Interviewer: The binder covers a surface of helices and loops on a viral target, the large polyvalent protein-associated domain-containing protein.

The target sequence is: MTYIQEVIATRPADHEFKYMLLSRMKSDCEFFLGYGNRSESRLWAGSVDEQIESMKALFESFETKPEWITMQMIEKYETDMKAE

The starting nanobody, numbered sequentially along its chain, is: EVQLVESGGGVVQPGGSLRLSCAASGFTFSDYALYWYRQAAGIERELIASIIFERSTKYVDSVKGRFTISRDNSENTMYLQMNSLRAEDTGLYYCAAANILNMNIREVEPDYWGQGTLVTVSS

How do they meet?

Designer: Every structure and binding effect here is computed, not measured. The binder's CDR1 lies beside target R11 and D14, and CDR2 follows the target helix from Y3 to T10. CDR3 covers the target's hydrophobic F17, M20, L21 and W44, reaching its charged R24 and E50.

Interviewer: The first round combines I100F and R106K in CDR3. I100 rests against target F17 and W44, while R106 touches target G46 and forms a salt bridge with E50. Is this variant worse at binding than its parent, the best design so far?

Designer: Yes, it is predicted to be far worse, so the parent stays. No reliable bound structure emerges, leaving no contacts to show which replacement is responsible.

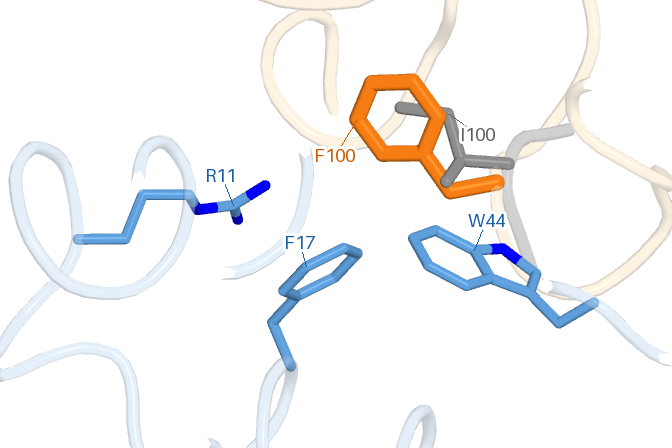
I100F is shown with target R11, F17 and W44, with the old side chain gray, the new one orange and target residues blue. In every panel, a dashed line is a polar contact in that particular model; the discussion ignores those that don't recur across predictions.

Interviewer: In CDR1, the backbone of S30 hydrogen-bonds to target R11. Does S30K gain or lose affinity?

Designer: It gains predicted affinity and becomes the parent. Lysine keeps the backbone bond, lies against target R11 despite their like charges, and forms a salt bridge with D14, which probably explains the gain. Binder D31 also picks up a salt bridge with target R11 and contact with F17.

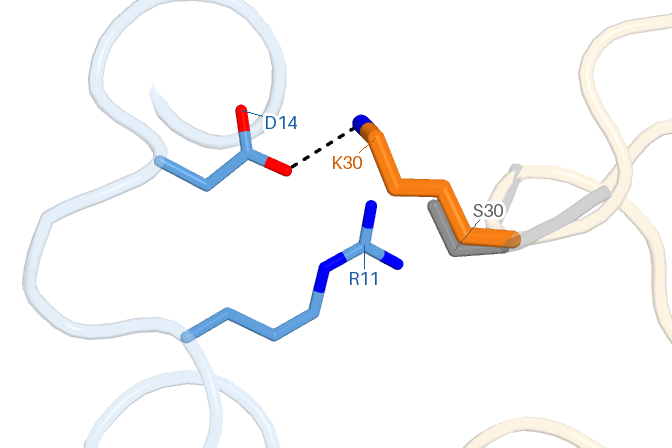
S30K is shown with target R11 and D14.

Interviewer: Binder I100 touches target F17 and W44, and its backbone bonds to W44. How do you rate I100W?

Designer: Very harmful, the prediction says, and it is dropped. There is no trustworthy bound structure to explain why, though tryptophan may be too bulky beside those target rings.

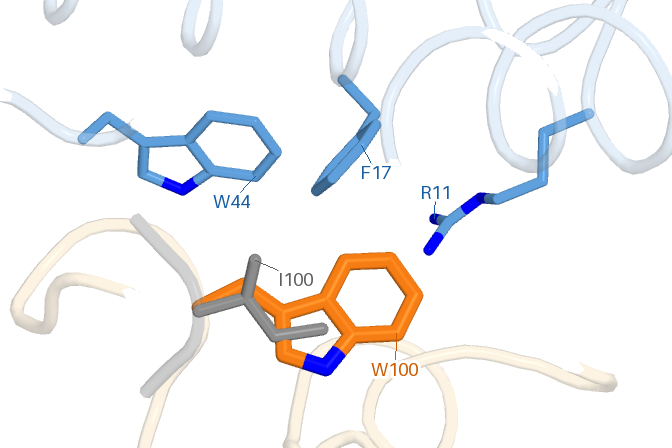
I100W is shown with target R11, F17 and W44.

Interviewer: F53 in CDR2 contacts target Y3, E6, V7, F17 and W44, and the backbone of M103 in CDR3 bonds to target R24. Do F53W and M103V together make a weaker binder?

Designer: Yes, a much weaker one is predicted, and neither is kept. The complex cannot be placed reliably. Crowding by tryptophan is plausible, but its effect cannot be separated from valine's.

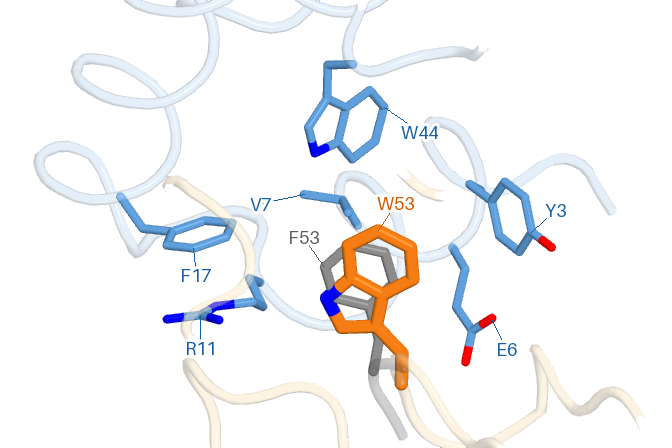
F53W is shown with target Y3, E6, V7, F17 and W44.

Interviewer: Binder K30 engages target R11 and D14, while I105 in CDR3 nestles against target Y3, W44 and A45. Is K30E with I105T likely to hurt?

Designer: Yes, it is expected to hurt badly, so the parent stands. Glutamate loses the bridge to target D14 and only grazes R11, and binder D31 leaves target F17. Threonine keeps the backbone pairing with target W44 and adds a hydrogen bond there, but loses A45. Both charge reversal and reduced hydrophobic contact could contribute.

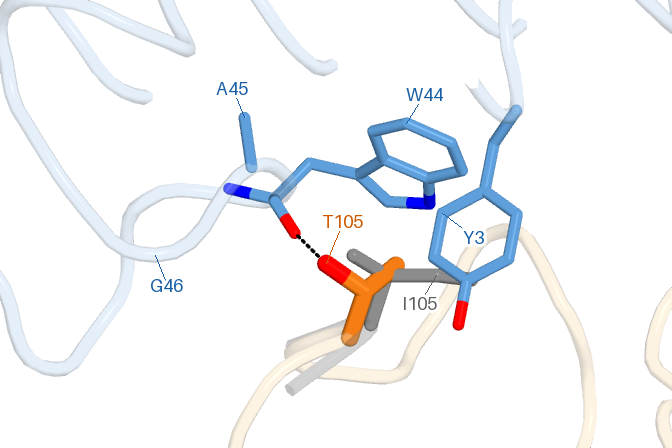
I105T is shown with target Y3, W44, A45 and G46.

Interviewer: In CDR2, R55 and S56 both hydrogen-bond to target E6, and S56 touches target Y3. How does a variant with R55K and S56R bind?

Designer: About as the parent does, by prediction, and it is not adopted. R56 forms a salt bridge with target E6 and bonds to the backbone of M1. However, K55 only brushes target E6, binder I52 loses target Y3, and binder F53 loses target F17 and W44. Gains and losses may cancel.

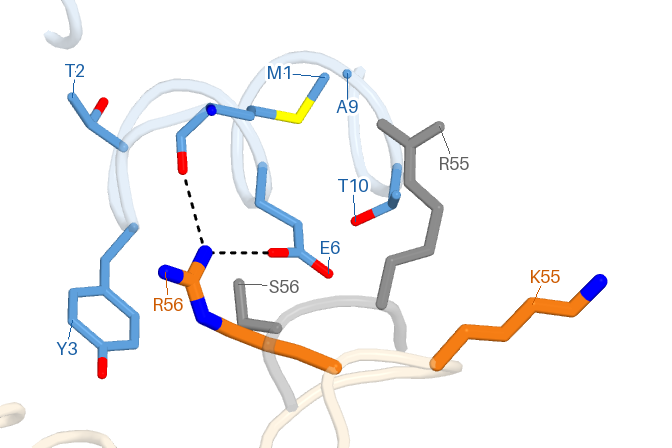
S56R and R55K are shown with target M1, Y3, E6 and T10.

Interviewer: In this parent, E54 of CDR2 bonds through its backbone to target E6. Is E54H worse at binding?

Designer: Yes, it is computed to be worse, and glutamate stays. Histidine makes the same backbone bond, so the contacts do not explain the loss.

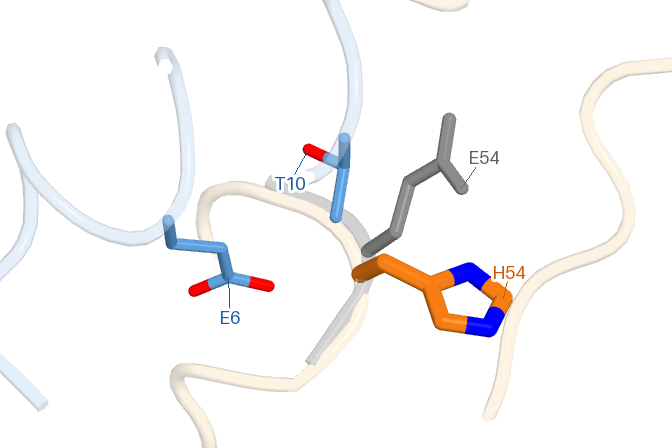
E54H is shown with target E6 and T10.

Interviewer: Binder D31 pairs with target R11, touches F17 and sits near the like-charged D14. Binder R106 contacts target A45, G46 and E50. Does D31L with R106L gain or lose affinity?

Designer: It loses a great deal of predicted affinity and is discarded. L31 still touches target F17 and L106 target G46, but the salt bridges to R11 and E50 vanish, as does a hydrogen bond to A45. Losing those polar partners probably matters, though neither replacement is isolated.

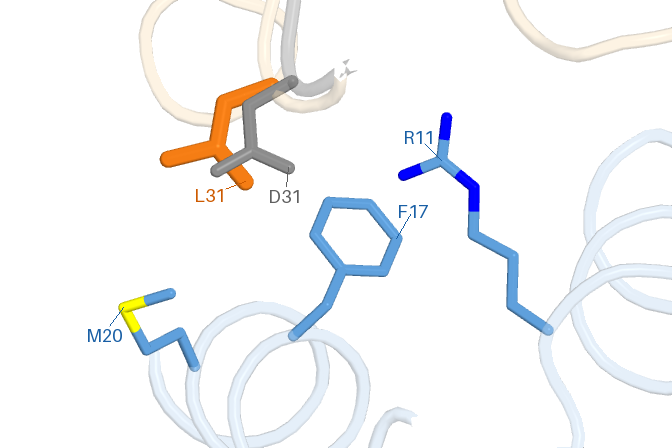
D31L is shown with target R11, F17 and M20.

Interviewer: Binder F53 spans target Y3, E6, V7, F17 and W44. Rate F53L as a replacement.

Designer: Beneficial, most likely; the predicted improvement makes it the parent. Leucine retains target Y3, E6 and V7 while giving up F17 and W44, and binder E54 settles against target T10. A smaller side chain may let CDR2 fit the helix better.

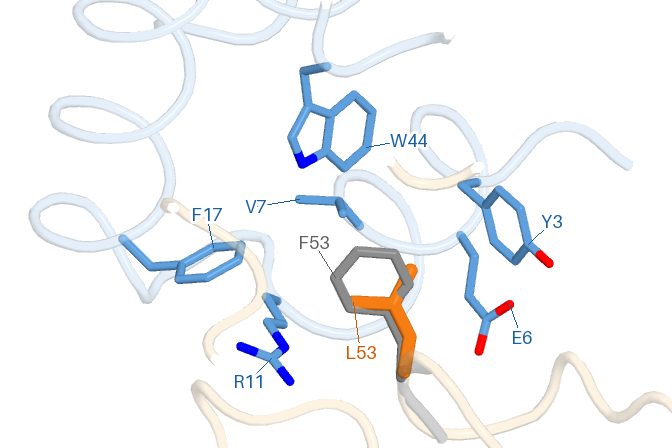
F53L is shown with target Y3, E6, V7, F17 and W44.

Interviewer: Binder K30 has its backbone bond to target R11 and its salt bridge with D14. Does returning to serine, K30S, weaken binding?

Designer: Yes, modelled binding is far weaker, so lysine remains. Serine preserves the backbone bond but cannot pair with target D14, and binder R55 loses contact with target T10. This supports the inference that the salt bridge is what makes lysine valuable.

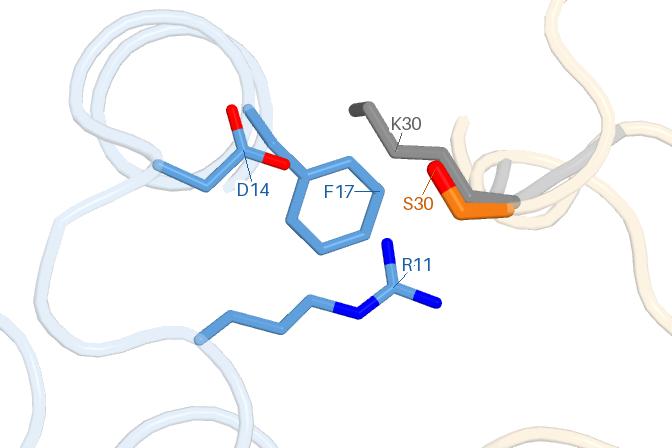
K30S is shown with target R11, D14 and F17.

Interviewer: Binder R106 forms a salt bridge with target E50. Could you tell me whether R106I is likely to hurt?

Designer: Yes, it is predicted to hurt, and it is left behind. Isoleucine merely skims target G46. It seems to surrender a polar interaction without finding a hydrophobic surface in return.

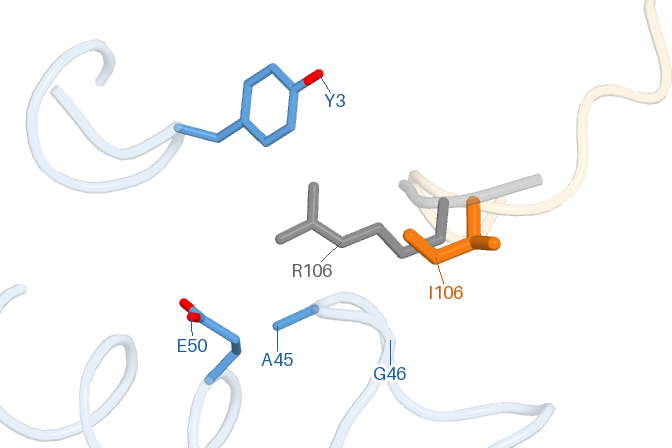
R106I is shown with target Y3, A45, G46 and E50.

Interviewer: Binder I105 sits against target Y3, W44 and A45, pairing backbone to backbone with W44. Describe how I105F binds.

Designer: More weakly than the parent in the prediction, so isoleucine stays. Phenylalanine still meets target Y3 and W44, but loses A45 and the backbone pairing, while binder R106 loses its bridge to target E50. The ring may push the loop out of position.

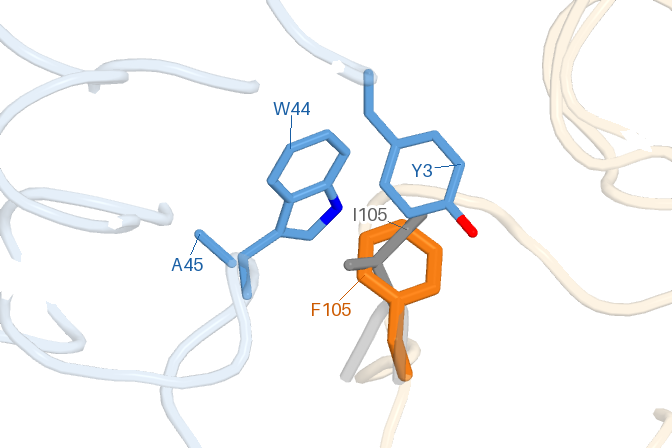
I105F is shown with target Y3, W44 and A45.

Interviewer: In CDR3, L101 touches target F17, M20 and L21 and bonds through its backbone to R24. Binder R106 pairs with target E50. Is L101V with R106N worse?

Designer: No, it is predicted to be better, and both enter the parent. Valine keeps leucine's contacts and also leans on target R24, while binder N102 and N104 gain hydrogen bonds to that arginine. N106 trades the salt bridge for a bond to the backbone of target A45. The loop may sit more snugly, but neither replacement can take the credit alone.

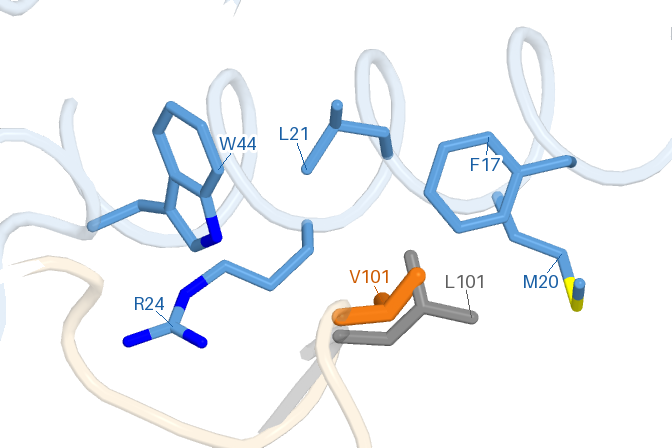
L101V is shown with target F17, M20, L21, R24 and W44.

Interviewer: Binder E54 now hydrogen-bonds to target T10 and forms a salt bridge with R11, besides its backbone bond to E6. Does E54R gain or lose affinity?

Designer: Its computed affinity falls sharply, and the parent is unchanged. Arginine keeps only the backbone bond. Binder L53 also loses target Y3, and binder R55 loses target T10. A positive charge probably suits the neighborhood of target R11 poorly.

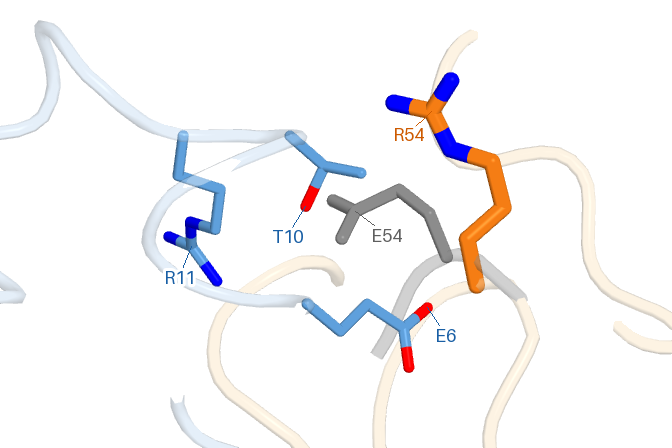
E54R is shown with target E6, T10 and R11.

Interviewer: N102 in CDR3 bonds through its backbone to target R24. How would you rate N102R?

Designer: Neutral, most likely, with predicted binding about the same, so asparagine stays. Arginine makes the same bond, which presumably depends little on the side chain.

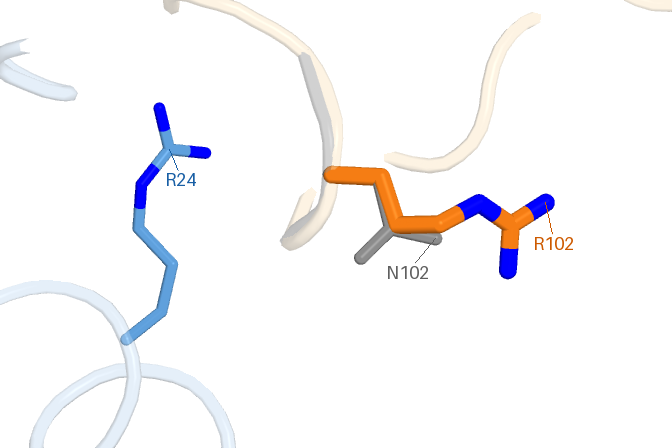
N102R is shown with target R24.

Interviewer: N104 in CDR3 hydrogen-bonds to target R24 and the backbone of S41. Does N104G make a weaker binder?

Designer: Yes, it is predicted to be weaker and is not kept. Glycine makes only glancing contact with target R24 and W44, and binder M103 and N106 lose their hydrogen bonds to the target too. Removing the amide and adding flexibility may loosen the whole loop.

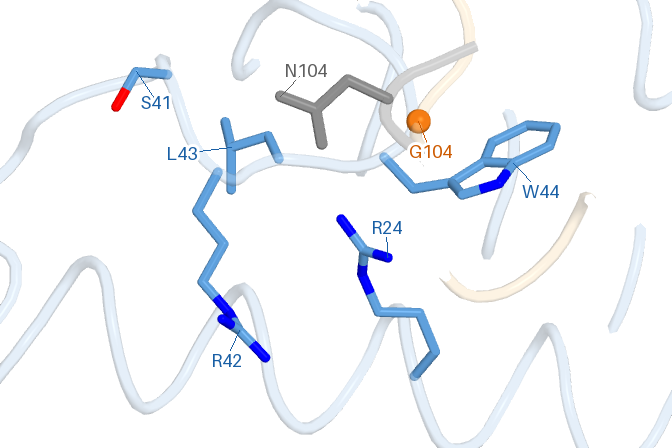
N104G is shown with target R24, S41, R42, L43 and W44.

Interviewer: Which design comes out best overall?

Designer: The one carrying S30K, F53L, L101V and R106N. It is predicted to bind far better than the start, with a confidently modelled interface.

Its sequence is: EVQLVESGGGVVQPGGSLRLSCAASGFTFKDYALYWYRQAAGIERELIASIILERSTKYVDSVKGRFTISRDNSENTMYLQMNSLRAEDTGLYYCAAANIVNMNINEVEPDYWGQGTLVTVSS

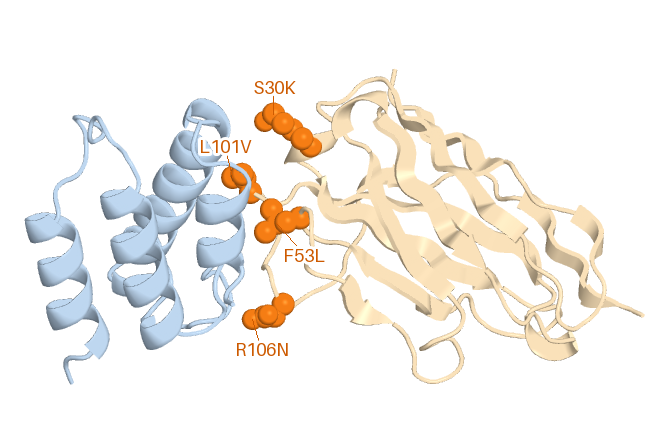
The final complex is shown with the target pale blue, the binder pale orange and side chains that differ from the start as orange spheres.

Interviewer: What does this target want from a binder?

Designer: The predictions favor complementary charges along one edge: lysine at binder position 30 for target D14, and glutamate at binder position 54 for target T10 and R11.

On the hydrophobic surface, they favor modest aliphatic side chains. Binder L53 meets target Y3 and V7, binder I100 and V101 cover the area around target F17, and binder I105 meets target Y3, W44 and A45. Around these, hydrogen bonds appear to secure CDR3, especially from binder N104 to target R24 and S41. Binder position 102 tolerates arginine, and 106 appears to suit a polar residue, although asparagine is supported only alongside V101.

The predictions argue against larger aromatics at binder positions 100 and 105, and probably 53. They also disfavor removing or reversing the charges at 30 and 54, glycine at 104, and a hydrophobic side chain at 106.